Engineer: An isoleucine on a helix of the target, bacterial cytidine deaminase, sits in the middle of this site, beside a pair of strands and their connecting loop. The binder is a helical miniprotein of 67 residues.

The target sequence is: MAQLDVNTLIGAAIAARNLAYAPYSRFQVGAAVLSSSGRIFSGGNIENASYPLAMCAERVAIYSAYAAGECELQALAVVTPTSDVASPCGACRQVILELAPHARIILLNLTGAIRYTSPNELLPYGFGPAQLNDQ

The starting binder is: SQQLIYRNMIAIYDNKEVSSETKKEMISLLKNEPSAERVKKLLSMGEKYGFSEEFIENARILIEILQ

Backbone model:
């Protein structure tokens, strides 16, 4: 992926953080995915008073791409308001592994610190379609 | 240098004083592997709109790196 696309994708994730609905935690996360067609889909986390119903920013962005029929995801950027660069939670790692298995994962915090990773690095030994198809 | 770019993008998006049109212009100067010349324009806009000393210093460092 060209450096140009990375800065554009990260900008979208930063912008999406400002649109998060996080009244309960005040913990605003932004995420953006780049599809193979060059489209960008983004979202902030969306909390709910019933906490188990909250949706992480990564899933908002990924599901938005899938809802638009854009299922070949090349990159995912996530911006968190943490002192260190935070990794996705376990549920989001599982979603990333299945729905964005080949994407470059780009993690950054509010100081601009950045880390690159992959779905397999985030969730080694993950459960996926291969395990369901292995009969 | 990437950290400085992203830190200044965050500062632009978090700014509550400038218009969304001005934010788009400033962000465009940081996209697509910015040149020193684009960052010089960003520095000028940061000064005009009263951005923080940190923002200004980050832009100066970026110009130095990119020259």
């Amino acid at each position: 992926m060209a450096q140009l696309d990375v800065n554009t994708l990260i900008g979208a994730a930063i912008a999406a953080r400002n649109l998060a609905y996080a009244p309960y935690s005040r913990f605003q996360v932004g995420a953006a995915v780049l599809s193979s067609s060059g489209r960008i889909f983004s979202g902030g986390n969306i909390e709910n008073a019933s906490y188990p119903l909250a949706m992480c920013a990564e899933r908002v962005a990924i599901y938005s791409a899938y809802a638009a029929g854009e299922c070949e995801l090349q990159a995912l950027a996530v911006v968190t308001p943490t002192s260190d660069v935070a990794s996705p939670c376990g549920a989001c790692r599982q979603v990333i592994l299945e729905l964005a298995p080949h994407a470059r994962i780009i993690l950054l915090n509010l100081t601009g610190a950045i880390r690159y990773t992959s779905p397999n690095e985030l969730l080694p030994y993950g459960f996926g379609p291969a395990q369901l198809n292995d009969q | 240098s990437q950290q400085l770019i992203y830190r200044n993008m965050i500062a632009i998006y978090d700014n509550k004083e400038v218009s969304s049109e001005t934010k788009k212009e400033m962000i465009s100067l940081l996209k697509n592997e910015p040149s020193a010349e684009r960052v010089k324009k960003l520095l000028s806009m940061g000064e005009k709109y009263g951005f923080s000393e940190e923002f200004i210093e980050n832009a100066r460092i970026l110009i130095e790196i990119l020259q």

Analyst: The binder's first helix lies across that site. Every structure and outcome we discuss is computed, not measured.

Engineer: Binder M9, in the first helix, rests against target N7 and I14. Does binding rise after M9->T?

Analyst: No, predicted binding falls, so M9 stays. The variant cannot be placed reliably on the target. The shorter threonine may give up packing that this design needs.

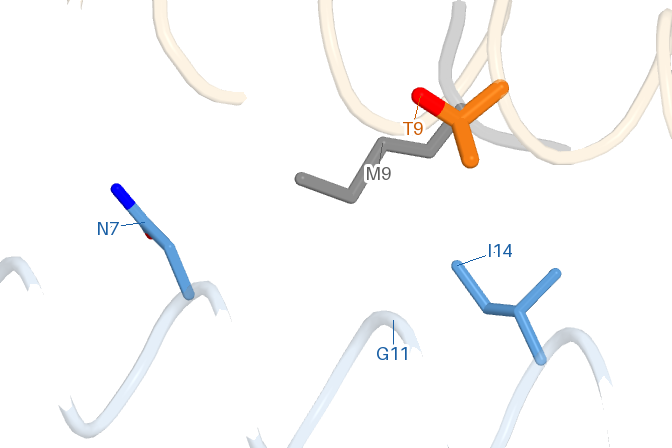
Binder M9->T beside target N7, G11 and I14, with the old side chain gray, the new one orange and target residues blue. Only one of the repeated predictions is pictured each time, with dashes for its possible hydrogen bonds; the text counts only contacts that most of the models share.

Engineer: Binder I10, in the first helix, packs against target I14 and L110, while loop residue N32 grazes target N7 and T8. What are I10->T and N32->G together likely to do to binding?

Analyst: Likely diminish it, so neither is kept. No dependable bound structure emerges. Lost hydrophobic surface or a looser loop could be responsible.

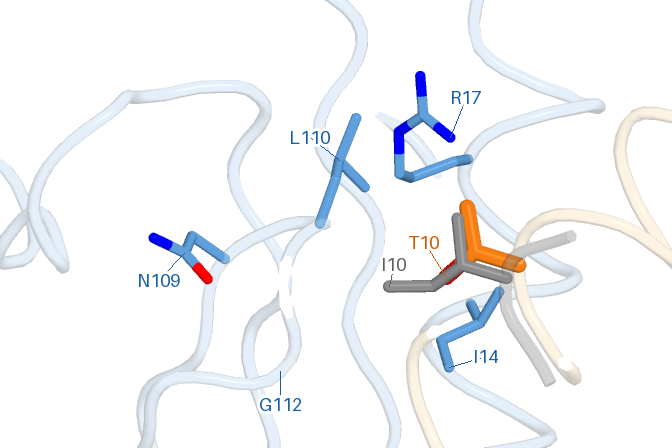
Binder I10->T near target I14, R17 and L110.

Engineer: Would swapping the starting design for the I10->M variant improve our hit, changing only that contact with target I14 and L110?

Analyst: No, a large predicted setback, and the binder's placement becomes uncertain. Methionine is hydrophobic too, so isoleucine's compact, branched shape probably matters.

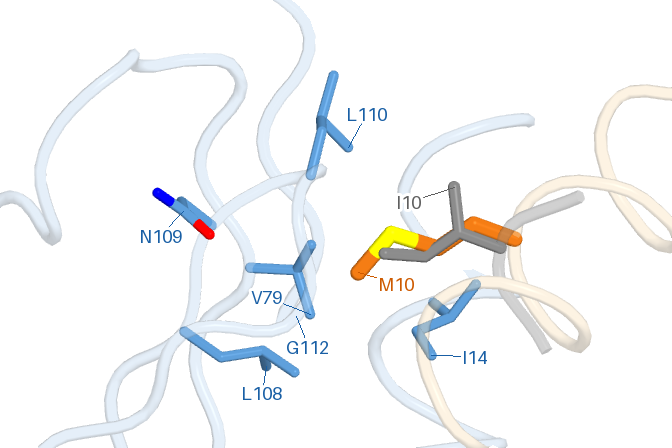
Binder I10->M among target I14, V79, L108 and L110.

Engineer: Binder K31, in the second helix, leans on target T8. Does K31->L help or hurt?

Analyst: It helps in the predictions, and this becomes the current lead. L31 packs against target N7 instead. An uncharged, less flexible side chain may settle more easily against the target helix.

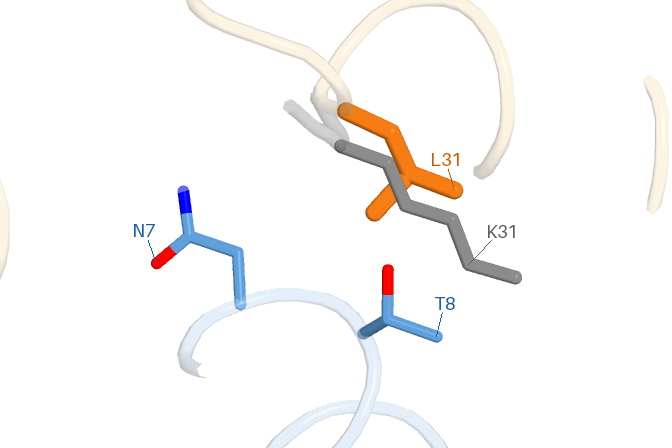
Binder K31->L beside target N7 and T8.

Engineer: With L31 in place, binder M9 touches only target I14. Is M9->T harmful or helpful here?

Analyst: Helpful, according to the predictions, and it joins the current lead. T9 keeps the contact with target I14, and binder L31 gains a backbone hydrogen bond to target N7. Binder Y6 stops packing against target N7, and binder N32 against target L4. The same mutation loses alongside K31, so the small side chain seems to pay only when L31 supports the adjusted fit.

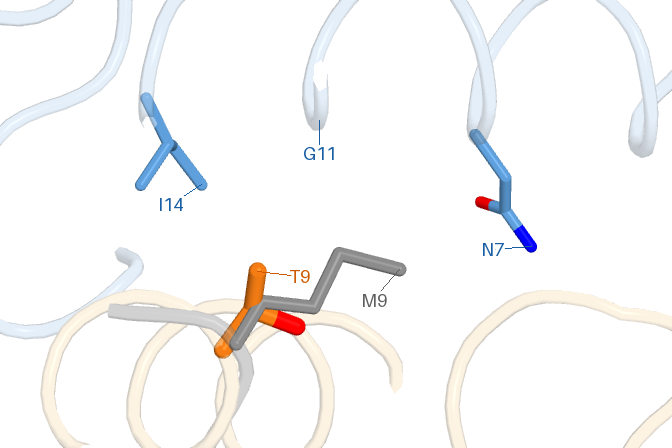
Binder M9->T with target N7, G11 and I14.

Engineer: Binder T9 now rests on target I14. Does binding rise after T9->I?

Analyst: No, predicted binding falls sharply, and T9 stays. The variant has no well-defined docking position. Isoleucine is branched like threonine but larger and without a hydroxyl, so crowding or lost polarity may be the cause.

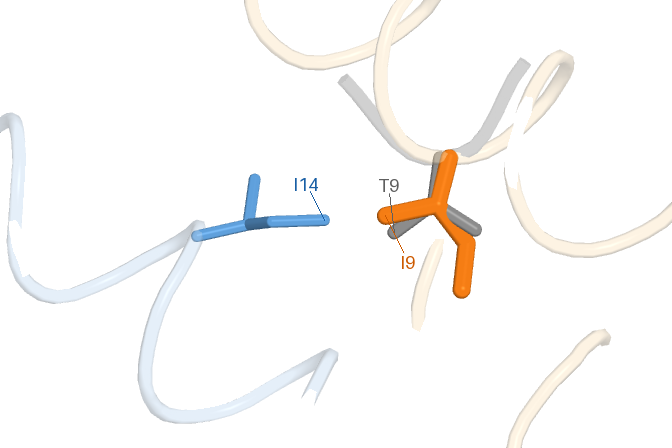
Binder T9->I next to target I14.

Engineer: Binder I27, in the second helix, has no consistent contact with the target. What's I27->V likely to do to binding?

Analyst: Likely enhance it, and V27 is carried forward on that prediction. Valine makes no lasting target contact either, so the contacts don't explain the gain.

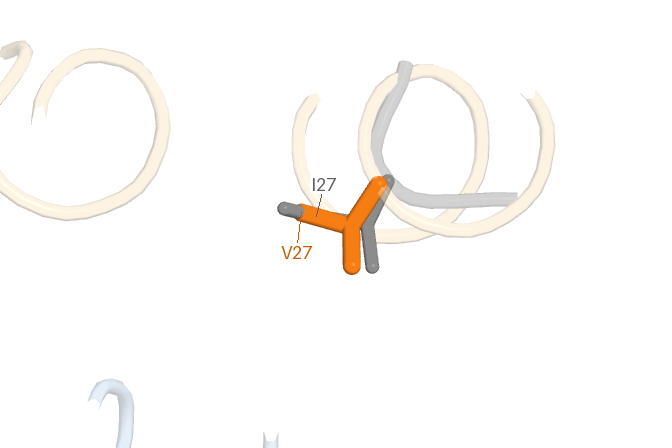
Binder I27->V, with no target residue close enough to draw.

Engineer: Binder L66, in the fourth helix, also lacks a regular partner on the target. Would swapping the current lead for the L66->Y variant improve our hit?

Analyst: No, it's predicted to be a lateral change, so L66 stays. The tyrosine doesn't engage the target either, which is probably why it matters little.

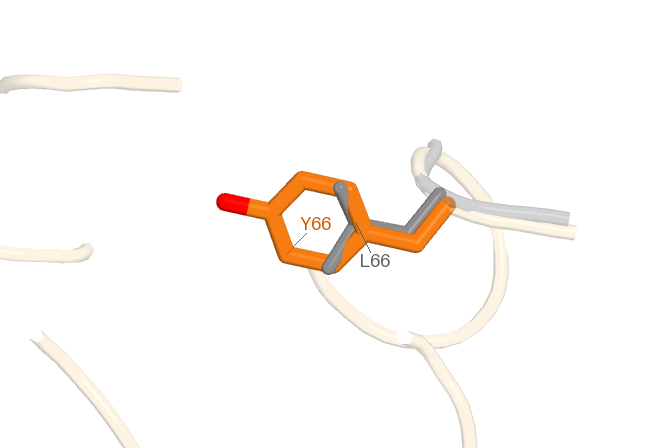
Binder L66->Y, with no target residue near enough to show.

Engineer: Binder Y13, in the first helix, lies over target I14 and A15. Does Y13->E help or hurt?

Analyst: Neither, as modelled, and Y13 remains. Glutamate keeps that packing and adds a backbone hydrogen bond with target N18. Its carbon stem may cover enough of the patch to stand in for the ring.

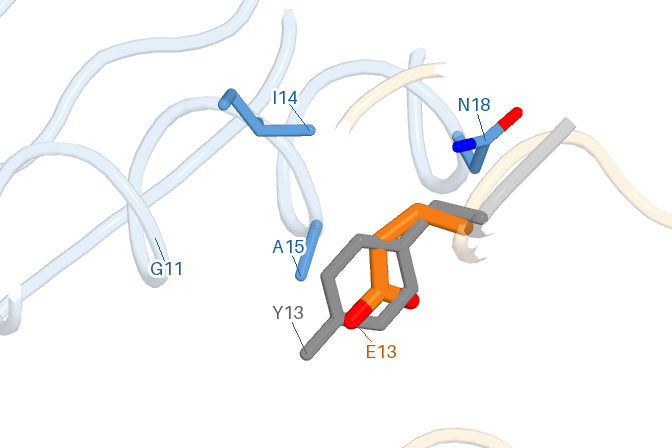
Binder Y13->E beside target I14, A15 and N18.

Engineer: Binder Q3, early in the first helix, hydrogen-bonds to the backbone and side chain of target T111 and sits against target G112 and A113. Is Q3->R harmful or helpful?

Analyst: Neither, by the predictions, so the glutamine stays. Arginine preserves those interactions and adds packing against target T111. Either long polar side chain appears able to serve this loop.

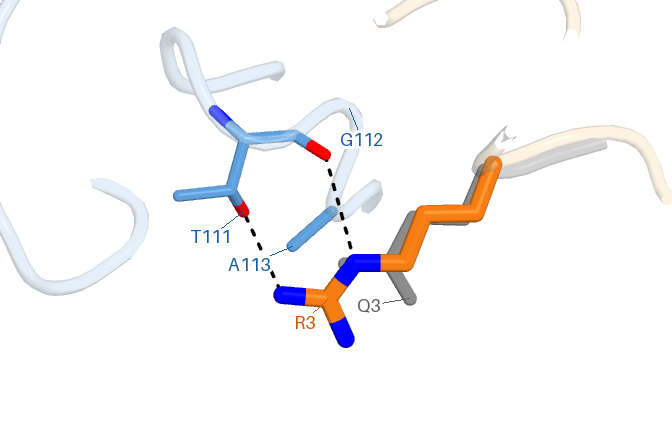
Binder Q3->R by target T111, G112 and A113.

Engineer: Binder Y13 covers target I14 and A15, and its neighbour D14 forms a salt bridge with target R17 and a hydrogen bond with target N18. Does binding rise after Y13->F with D14->H?

Analyst: No, computed binding drops steeply, and both are set aside. No convincing complex is predicted. Losing the negative charge opposite target R17 is the likelier cause, since position 13 tolerates glutamate, but neither mutation is isolated here.

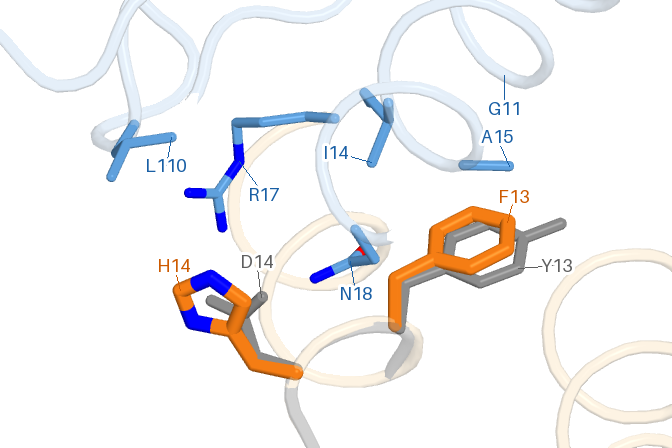
Binder Y13->F and D14->H, laid onto the earlier design's pose, near target I14, A15, R17 and N18.

Engineer: Binder Q2, in the first helix, hydrogen-bonds to the target's Q3, while binder K24, in the second, has no stable target contact. What are Q2->W and K24->E together likely to do to binding?

Analyst: Likely enhance it, the predictions say, and both enter the current lead. W2 packs against target Q3 and N7, while E24 still finds no regular partner. The broad ring may bury more surface, though the charge reversal could also contribute, so the credit belongs to the pair.

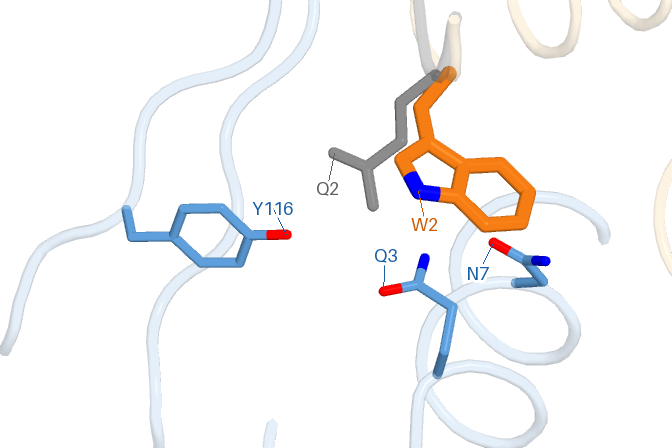
Binder Q2->W near target Q3, N7 and Y116.

Engineer: Binder Y6, in the first helix, hydrogen-bonds to target Q3 and N7 and packs against target I10 and L108. Would swapping the current lead for the Y6->S variant improve our hit?

Analyst: No, a major predicted setback, and Y6 stays. The binder's position is left unresolved. Serine has a hydroxyl too, but probably cannot reach the polar partners or cover the hydrophobic surface beneath the ring.

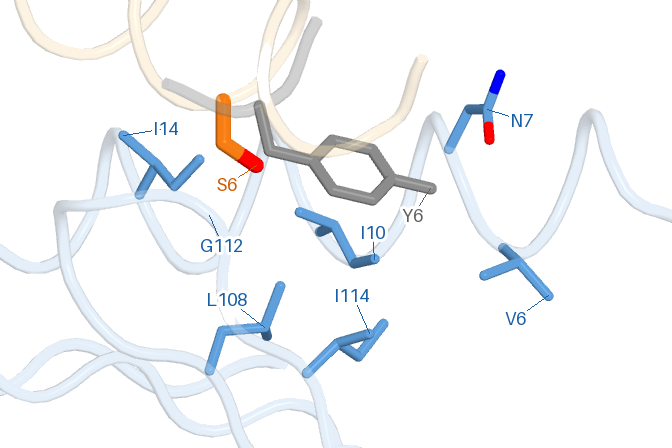
Binder Y6->S among target N7, I10, L108 and I114.

Engineer: The binder's I10 still sits against target I14 and L110. Does I10->F help or hurt?

Analyst: It hurts badly in the predictions, so the isoleucine stays. Phenylalanine keeps those contacts and also reaches target V79, L108 and N109. Touching more need not mean fitting better, and the ring may strain a space suited to isoleucine.

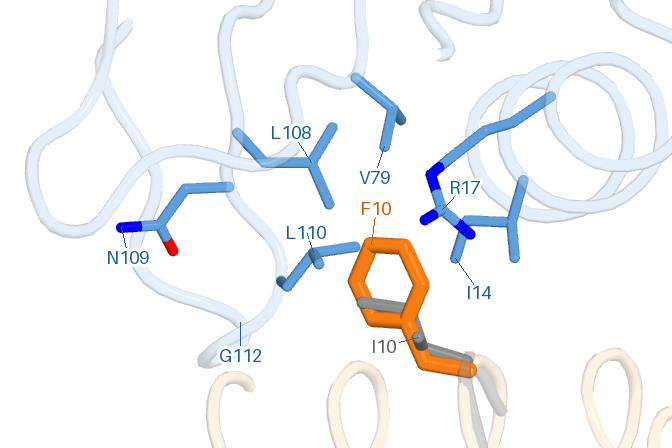
Binder I10->F among target I14, V79, L108, N109 and L110.

Engineer: Binder N32, in the loop after the second helix, just brushes target L4. Is N32->G alone harmful or helpful?

Analyst: Very harmful, as computed, and N32 is retained. Glycine still skims target L4, but contacts shift elsewhere. Binder W2 leaves target Q3 and N7 for target I10, and binder Q3 loses its hydrogen bond to the backbone of target T111. Binder Y6 gains packing with target I14 and a hydrogen bond to the backbone of target N109. A more flexible loop may let the binder slip into a poorer position.

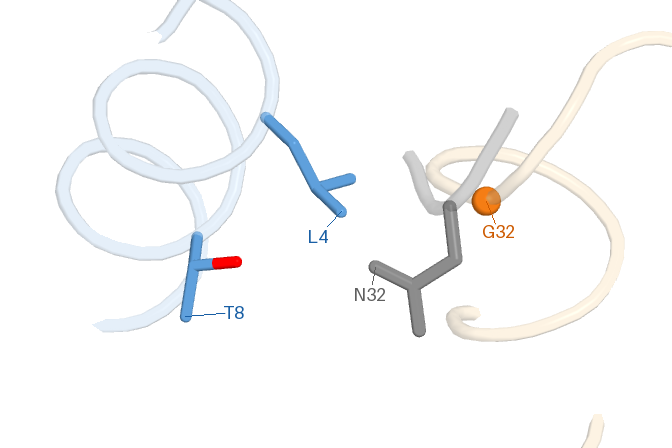
Binder N32->G near target L4 and T8.

Engineer: Back at binder T9, which touches target I14, does binding rise after T9->R?

Analyst: No, expected binding falls a long way, and T9 stays. No trustworthy arrangement emerges. A long, charged side chain is probably hard to house against this largely nonpolar stretch of the target helix.

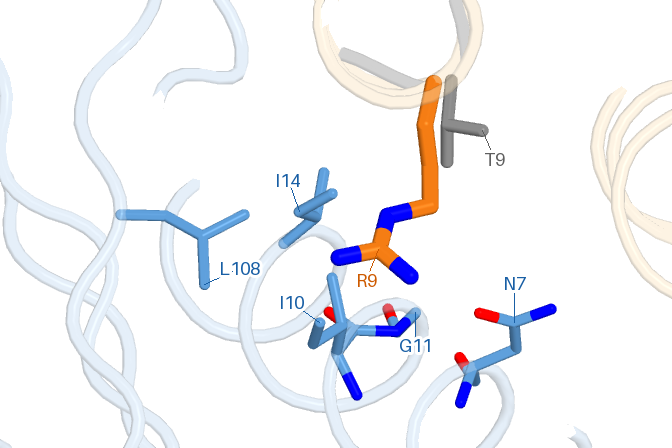
Binder T9->R, laid onto the earlier design's pose, near target N7, I10, G11 and I14.

Engineer: Binder Q3 engages target T111, G112 and A113, and binder I10 meets target I14 and L110. What are Q3->R and I10->L together likely to do to binding?

Analyst: Likely diminish it greatly, so neither is adopted. The predicted docking is too uncertain to give contacts. Q3->R alone is neutral in an earlier lead, which points toward leucine, whose branch sits farther from the backbone than isoleucine's.

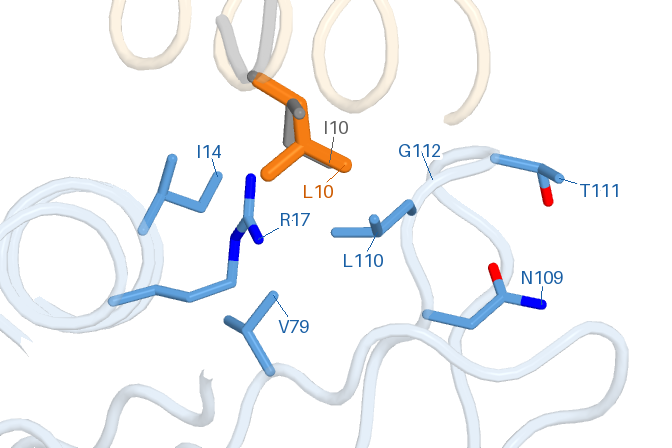
Binder I10->L, laid onto the earlier design's pose, near target I14, V79 and L110.

Engineer: Binder L31 packs against target N7 and hydrogen-bonds to it through the backbone. Would swapping the current lead for the L31->Q variant improve our hit?

Analyst: No, a severe predicted setback, with no clear binding mode. Glutamine offers the same backbone, so the side chain seems decisive. Leucine outranks lysine as well, which suggests a preference for nonpolar packing here.

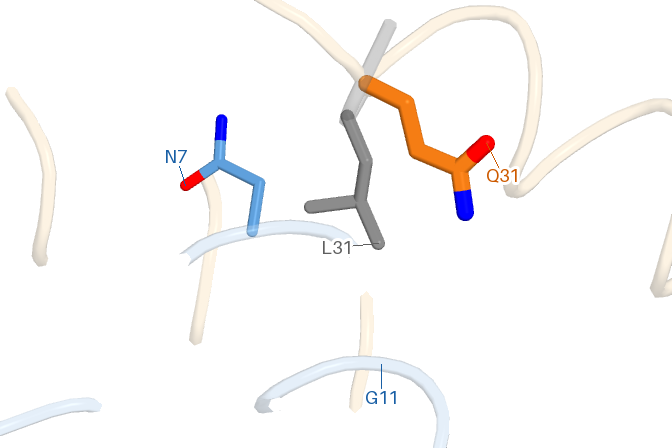
Binder L31->Q, laid onto the earlier design's pose, beside target N7 and G11.

Engineer: Which design comes out best overall?

Analyst: The one carrying Q2->W, M9->T, K24->E, I27->V and K31->L. It ranks far above the start in predicted binding, and its interface is modelled with confidence.

Its sequence is: SWQLIYRNTIAIYDNKEVSSETKEEMVSLLLNEPSAERVKKLLSMGEKYGFSEEFIENARILIEILQ

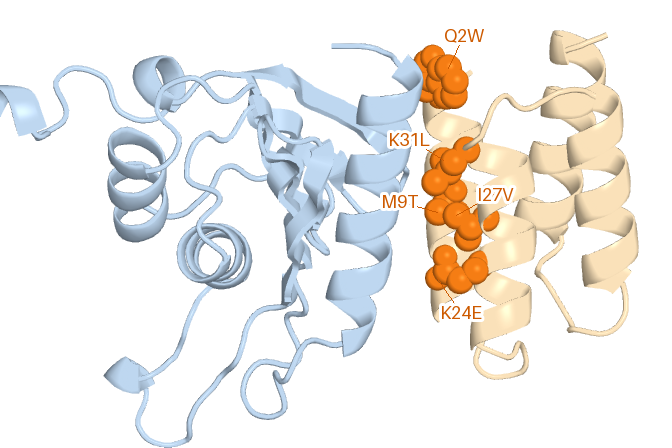
The whole final complex, with the target pale blue, the binder pale orange and side chains that differ from the start as orange spheres.

Engineer: What does this target want from a binder?

Analyst: The predictions favor a helix with a closely fitted hydrophobic centre. Binder position 10 takes isoleucine against target I14 and L110. Position 6 takes tyrosine, covering target I10 and L108 while hydrogen-bonding to target Q3 and N7. Position 9 does best with threonine against target I14, provided position 31 offers leucine to target N7.

Around that centre, they favor a long hydrogen-bonding side chain at binder position 3 for target T111, and probably aspartate at 14 for target R17 and N18. Position 13 accepts tyrosine or glutamate. Tryptophan at 2 and glutamate at 24 are favored as a pair, and valine at 27 for reasons the contacts don't show.

They argue against reshaping binder I10, shrinking Y6 to serine, placing isoleucine or arginine at 9, making 31 polar, combining Y13->F with D14->H, or putting glycine at 32.